# Tuning a helical minibinder against CSUB_C1074

The target is the UPF0201 protein CSUB_C1074 from Caldiarchaeum subterraneum, or possibly one domain of it. The site is a patch of strands and adjoining loops, where exposed hydrophobic side chains lie among charged ones. The binder has 68 residues and meets this patch with two helices.

Target sequence: MNLSATVTAPVNFTEDEEKVAKALLNIFPKAVLIQKGDGKVVAHVEGTAGFEKLRMIIRSRRIRNTVRALLNKGLRDNTVTFYLNKQAASVGKVSFFEEGEVMALGPITVVVETDEPKKFIEWLTE

Starting binder: SKKKKKKKRIAKIKRQQKEAMENVKKQYKEEAKEAGSEEEAKEAFKSAMRVAKIVRRIYKRRFKDVNQ

Folding the sequences together gives this model.
Amino acid sequence: MNLSATVTAPVNFTEDEEKVAKALLNIFPKAVLIQKGDGKVVAHVEGTAGFEKLRMIIRSRRIRNTVRALLNKGLRDNTVTFYLNKQAASVGKVSFFEEGEVMALGPITVVVETDEPKKFIEWLTE
Amino acid sequence: SKKKKKKKRIAKIKRQQKEAMENVKKQYKEEAKEAGSEEEAKEAFKSAMRVAKIVRRIYKRRFKDVNQ
Repeated sequence: MNLSATVTAPVNFTEDEEKVAKALLNIFPKAVLIQKGDGKVVAHVEGTAGFEKLRMIIRSRRIRNTVRALLNKGLRDNTVTFYLNKQAASVGKVSFFEEGEVMALGPITVVVETDEPKKFIEWLTE
Repeated sequence: SKKKKKKKRIAKIKRQQKEAMENVKKQYKEEAKEAGSEEEAKEAFKSAMRVAKIVRRIYKRRFKDVNQ
């Protein structure tokens, strides 16, 4: 399964850029920070190994079915998009937003590109 | 001035690109160090090369955007 993702979070003028970057890395510890600047942090996640911590958190929280539904709603072509809460991520917790739940400080936006999106969703939520 | 502001923006983006490439190298070194087989080491290298290509593409776009 070929898989990569772009993880982006806005940095508002009231926020600390390094703390936002740490929030991303709390959930995606193998991600590579590719931009810190111009009002955002961008990281790249490569392969399923980059999602293992997120997968464990979903499993331990017993939210597999809820997450599966959200990921399927975010599926379009070979792209799966979902949104995480920055504040939760800053303390190592995972909280999903539905599309249309606009937060004042903006979410962590995760855009997954894969040639097997349904297998990715199944694997992440199993 | 517009010209001076553009120069400062280009310099900032160059620093960010350098930092991004250093982050690619750091991640590769960690994965190579933790590799338990020759196959895992080869995959770490291929992954790093893909990420490096992505970084170059992103920054090519960012420099193009500054010139518009």

At the start, binder Ala20 and Val55 rest on target Ile34, while binder Asn23 and Tyr59 hydrogen-bond to the target backbone. Salt bridges join binder Glu19, Arg50 and Arg62 to target Lys36, Glu46 and Asp38, respectively.

All structures and outcomes here are computed, and none are measured. Each mutant is compared with the baseline, the best design so far.

## Alanine 20 to tyrosine

Does swapping alanine 20 to tyrosine favour binding or disfavour it?

Result: It strongly disfavours predicted binding. Binder Ala20, in helix 1, sets its methyl group against target Ile34. The mutant cannot be placed reliably on the target, probably because an aromatic ring needs more room than this spot offers.

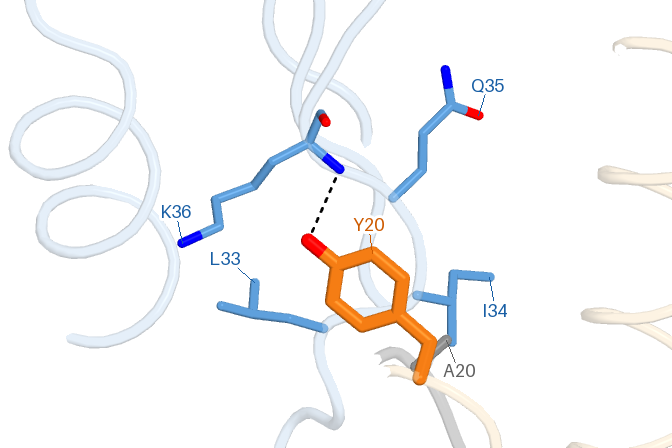
Alanine 20 to tyrosine, with the old side chain grey, the new one orange, and target Leu33, Ile34, Gln35 and Lys36 blue. The close-ups each come from a single predicted structure, whose polar contacts are dashed; the discussion ignores those that don't recur across predictions.

## Arginine 9 to alanine, glutamine 16 to valine

Does this pair of swaps improve binding to the target?

Result: No, predicted binding is far worse. Binder Arg9 has no stable target contact, and binder Gln16 only brushes the target from Ile34 to Asp38. Such light contacts do not explain why the mutant's placement becomes uncertain.

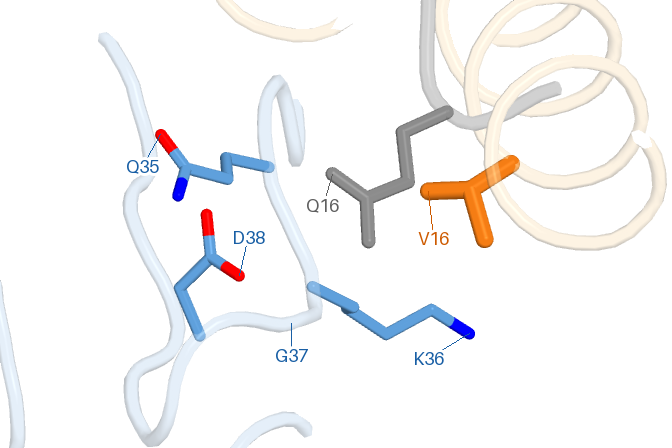
Glutamine 16 to valine beside target Gln35, Lys36, Gly37 and Asp38.

## Arginine 50 to glutamate

Would arginine 50 to glutamate be worth keeping for binding purposes?

Result: No, modelled binding declines sharply. Binder Arg50, in helix 2, forms a salt bridge with target Glu46, which the new glutamate hardly reaches. Replacing attraction with like charges probably outweighs the packing gained on target Val32 and His44.

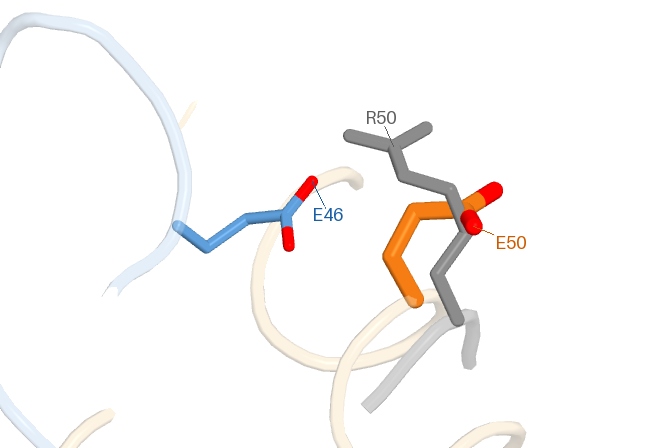
Arginine 50 to glutamate, with target Glu46.

## Glutamate 19 to aspartate, tyrosine 59 to histidine

Do these two swaps impair binding?

Result: Yes, predicted binding is impaired. Binder Asp19 loses the salt bridge to target Lys36, and binder His59 loses the hydrogen bond to the backbone of target Ile34. Both replacements are shorter and may lack the reach, though their effects cannot be separated.

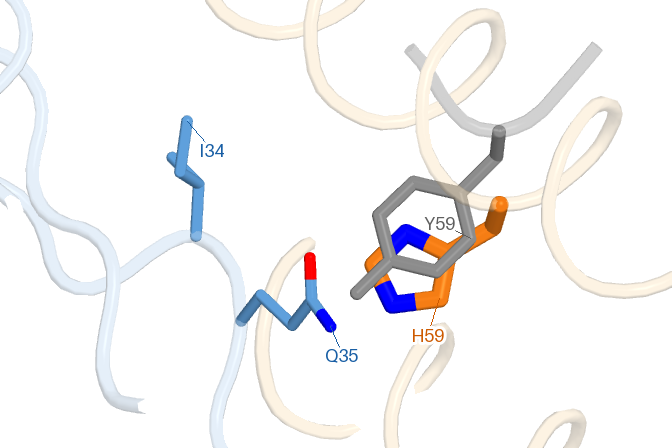
Tyrosine 59 to histidine near target Ile34 and Gln35.

## Glutamine 16 to lysine

Does glutamine 16 to lysine favour binding or disfavour it?

Result: It heavily disfavours it in the prediction. Binder Gln16 lies lightly along the target from Ile34 to Asp38, and the mutant finds no convincing docked position. Repulsion from target Lys36 is one possibility, but the contacts do not settle it.

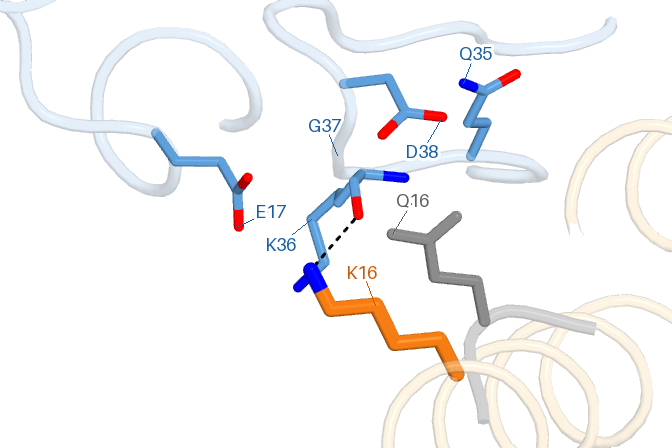
Glutamine 16 to lysine, with target Glu17 and Gln35 through Asp38.

## Valine 55 to arginine, arginine 62 to histidine

Do these helix 2 swaps improve binding?

Result: No, they make computed binding much worse. In the baseline, binder Val55 covers target Ile34, while binder Arg62 lies against target Gln35 and pairs with Asp38. The mutant has no dependable placement. A bulky charge on a hydrophobic patch, a lost salt bridge, or both could be responsible.

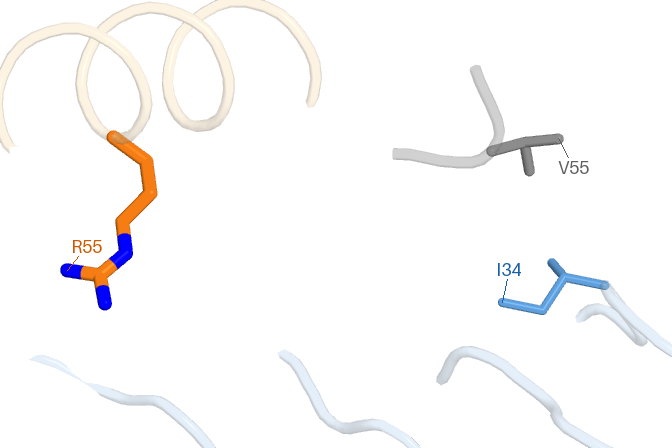
Valine 55 to arginine, laid onto the earlier design's pose beside target Ile34.

## Valine 24 to tryptophan, isoleucine 54 to threonine

If these swaps were adopted, would they be worth keeping?

Result: No, predicted binding declines. Binder position 24 only grazes target Val32 with either side chain. Binder Thr54 turns a faint contact with target His44 into packing and a hydrogen bond, while binder Val51 shifts from target Glu46 to Val32. These contacts leave the decline unexplained; an extra hydrogen bond is no guarantee of progress.

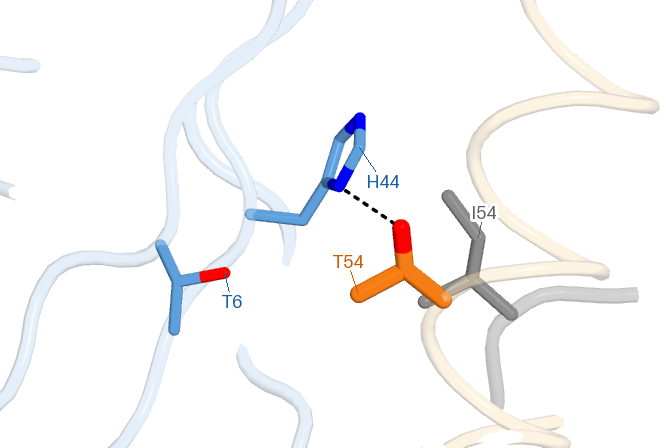
Isoleucine 54 to threonine, with target Thr6 and His44.

## Lysine 12 to arginine, glutamine 27 to arginine

Do these helix 1 swaps impair binding?

Result: No, they improve predicted binding, and both enter the baseline. Binder Lys12 scarcely meets target Asp38, whereas Arg12 lies against it and forms a salt bridge, plausibly through its longer reach. Binder Arg27 keeps glutamine's packing on target Lys30 and Val32. This mutant alone cannot divide the credit.

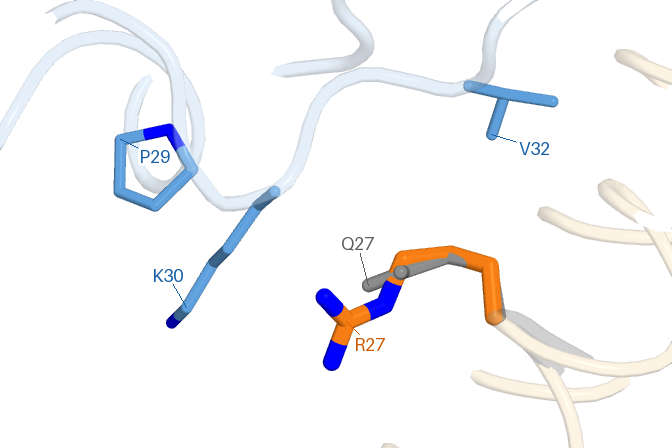
Glutamine 27 to arginine beside target Pro29, Lys30 and Val32.

## Glutamine 16 to glutamate, arginine 27 to glutamine

Does this combination favour binding or disfavour it?

Result: It strongly disfavours modelled binding. In the new baseline, binder Gln16 hydrogen-bonds to target Asp38. Glutamate loses that bond and may be repelled by the aspartate. Binder position 27 still touches target Lys30 and Val32 after reverting, so its contacts reveal no cost.

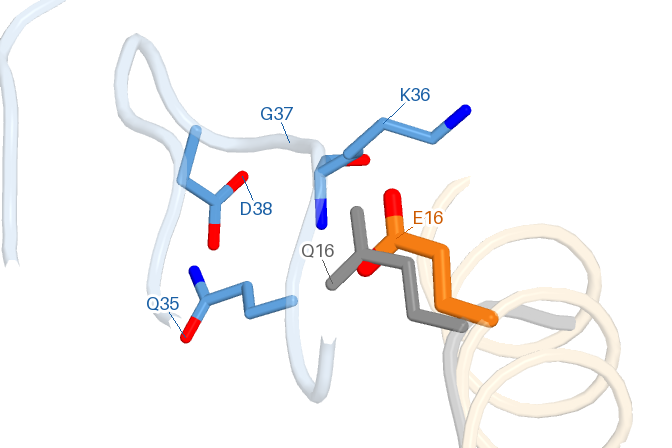
Glutamine 16 to glutamate, with target Gln35 through Asp38.

## Arginine 12 to proline, glutamine 16 to tyrosine

Does making both swaps improve binding?

Result: No, predicted binding is far worse. Binder Tyr16 packs against target Gln35, Gly37 and Asp38 and hydrogen-bonds to the last. However, binder positions 12 and 62 both lose their salt bridges to that aspartate, and binder Val55 leaves target Ile34. Proline may distort the helix, or tyrosine may displace its neighbours.

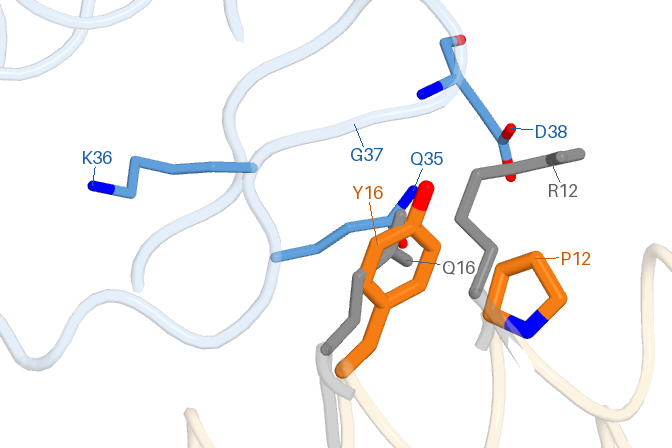
Arginine 12 to proline and glutamine 16 to tyrosine, with target Gln35 through Asp38.

## Glutamine 16 to glutamate

Would glutamine 16 to glutamate be worth keeping on its own?

Result: No, computed binding declines. The hydrogen bond to target Asp38 disappears, leaving only glancing contact with target Lys36 and Gly37. Glutamine's amide can donate such a bond, whereas charged glutamate cannot. The decline is milder than when binder Arg27 also reverts, suggesting that this arginine helps.

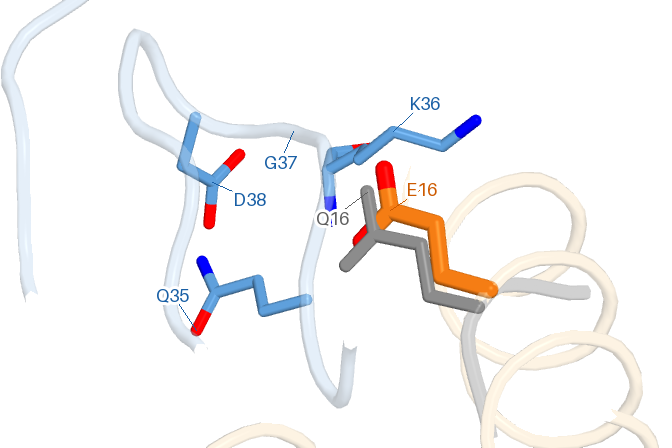
Glutamine 16 to glutamate near target Gln35, Lys36, Gly37 and Asp38.

## Lysine 7 to alanine

Does lysine 7 to alanine impair binding?

Result: No, predicted binding is left about the same. Binder position 7, early in helix 1, makes no lasting target contact with either side chain, which probably explains the tolerance. The baseline keeps its lysine.

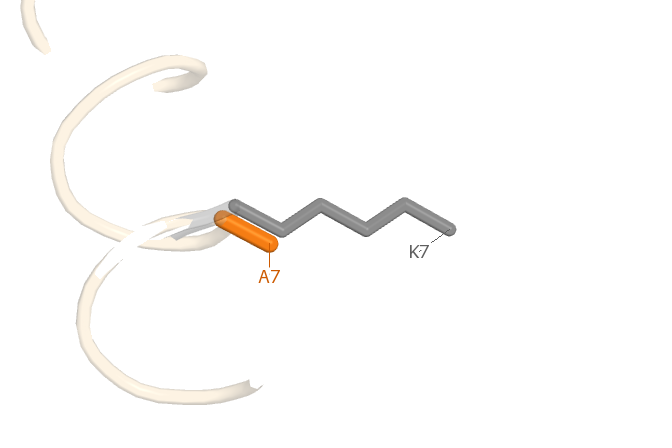
Lysine 7 to alanine, with no target residue close enough to draw.

## Asparagine 23 to phenylalanine, serine 47 to histidine

Do these swaps favour binding or disfavour it?

Result: They greatly disfavour predicted binding. Binder Asn23 hydrogen-bonds to the backbone of target Leu33, while binder Ser47 just skims target Glu46. The mutant's position on the target is uncertain. Phenylalanine's side chain cannot make that hydrogen bond, a plausible cause, although the histidine could also contribute.

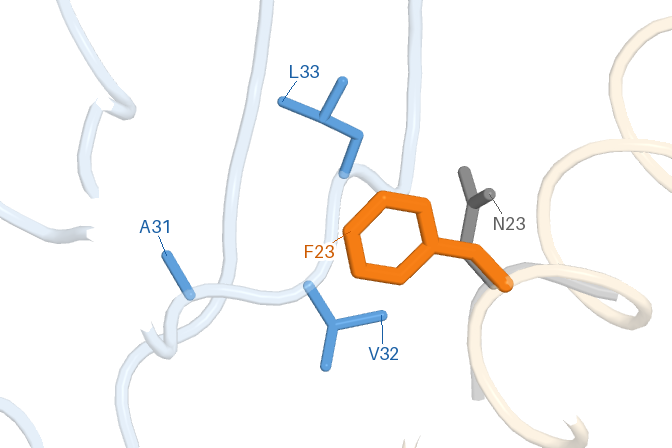
Asparagine 23 to phenylalanine beside target Ala31, Val32 and Leu33.

## Arginine 62 to leucine

Does arginine 62 to leucine improve binding to the target?

Result: No, it makes modelled binding much worse. Binder Arg62 rests on target Gln35 and forms a salt bridge with Asp38. The shorter, uncharged leucine keeps only a trace of the Gln35 contact, suggesting that reach and positive charge matter here.

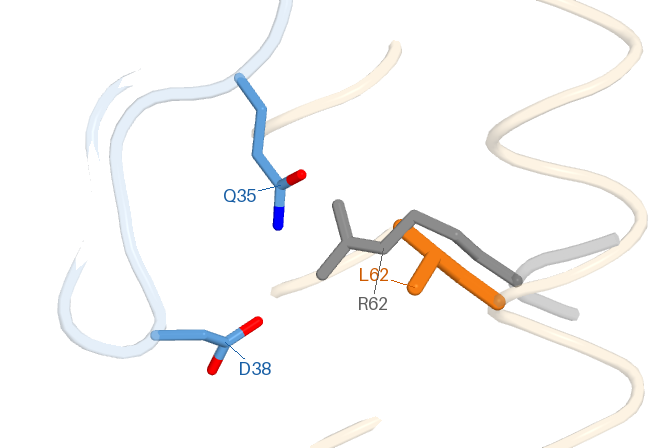
Arginine 62 to leucine, with target Gln35 and Asp38.

## Alanine 20 to tyrosine, valine 51 to methionine

If this pair were adopted, would it be worth keeping?

Result: No, predicted binding falls steeply. Binder Ala20 sits on target Ile34, and binder Val51 on target Val32, His44 and Glu46. The mutant cannot be docked with confidence. The tyrosine alone has that effect on the starting design, so this says little about methionine.

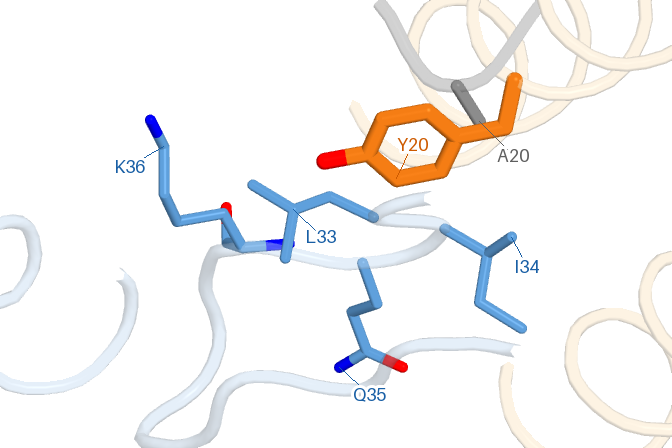
Alanine 20 to tyrosine, with target Leu33 through Lys36.

## Alanine 32 to methionine, valine 51 to threonine

Do these swaps together impair binding?

Result: No, computed binding improves, and both are carried forward. Binder position 32 has no persistent target contact before or after. Binder Thr51 stays against target Val32 and His44 but no longer packs against Glu46, and binder Ile54 settles onto target His44. Threonine, shaped like valine but bearing a hydroxyl, may suit this partly polar surface, though neither swap is tested alone.

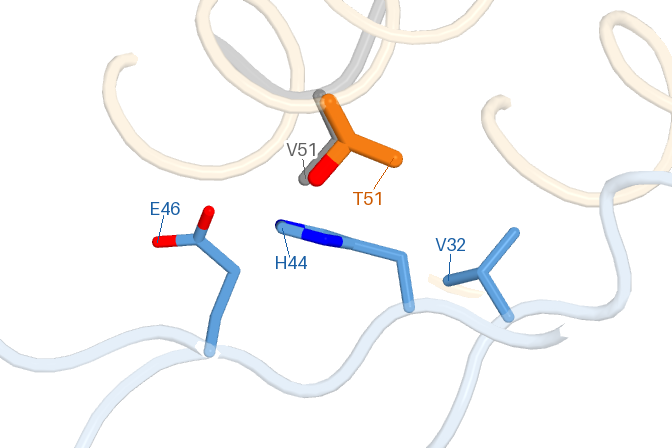
Valine 51 to threonine, with target Val32, His44 and Glu46.

## Isoleucine 58 to leucine

Does isoleucine 58 to leucine favour binding or disfavour it?

Result: It favours predicted binding and is kept. Binder Ile58, in helix 2, hardly reaches target Ile34, whereas Leu58 packs against it. Leucine branches farther from the backbone, which may give a closer fit. Elsewhere, binder Gln16 gains packing on target Gly37, and binder Ile54 loses it on target His44.

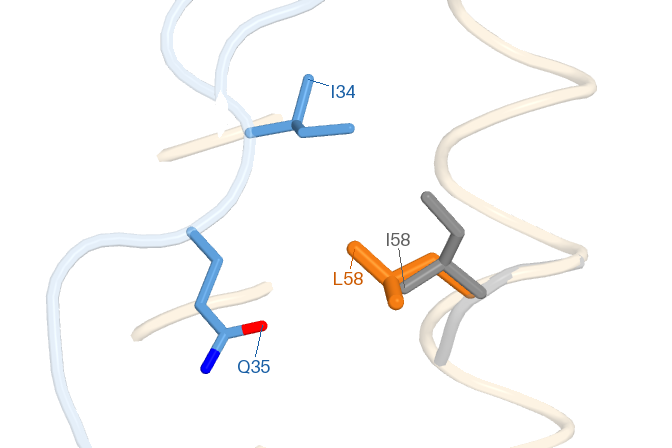
Isoleucine 58 to leucine beside target Ile34 and Gln35.

## What this target wants from a binder

The best design combines lysine 12 to arginine, glutamine 27 to arginine, alanine 32 to methionine, valine 51 to threonine and isoleucine 58 to leucine. It is predicted to bind far better than the start, with a confidently modelled interface.

Final binder: SKKKKKKKRIARIKRQQKEAMENVKKRYKEEMKEAGSEEEAKEAFKSAMRTAKIVRRLYKRRFKDVNQ

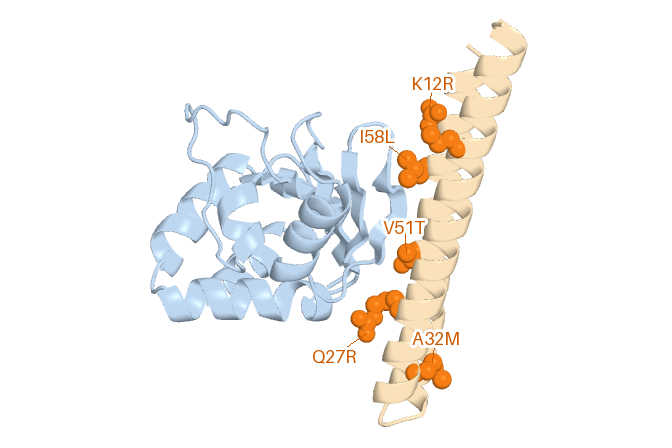
The final complex, with the target pale blue, the binder pale orange and side chains that differ from the start as orange spheres.

The predictions favour a close hydrophobic fit around target Ile34, supplied by the binder's small Ala20 and aliphatic Val55 and Leu58. Beside these, binder Asn23 and Tyr59 offer hydrogen bonds to the target backbone. Binder Arg27 and Thr51 cover target Val32, although each arrives with a second swap.

Around this centre, the predictions favour complementary charges and hydrogen-bond donors: binder Arg50 for target Glu46, and binder Arg12, Gln16 and Arg62 for target Asp38.

On the binder, they disfavour a bulky ring at position 20, negative charge at 16 or 50, and leucine in place of Arg62. Every mutant that replaces Gln16 fares worse, and paired swaps suggest caution at 19, 23, 55 and 59. The favoured designs preserve the hydrogen bonds and arginine salt bridges while refining the packing between them.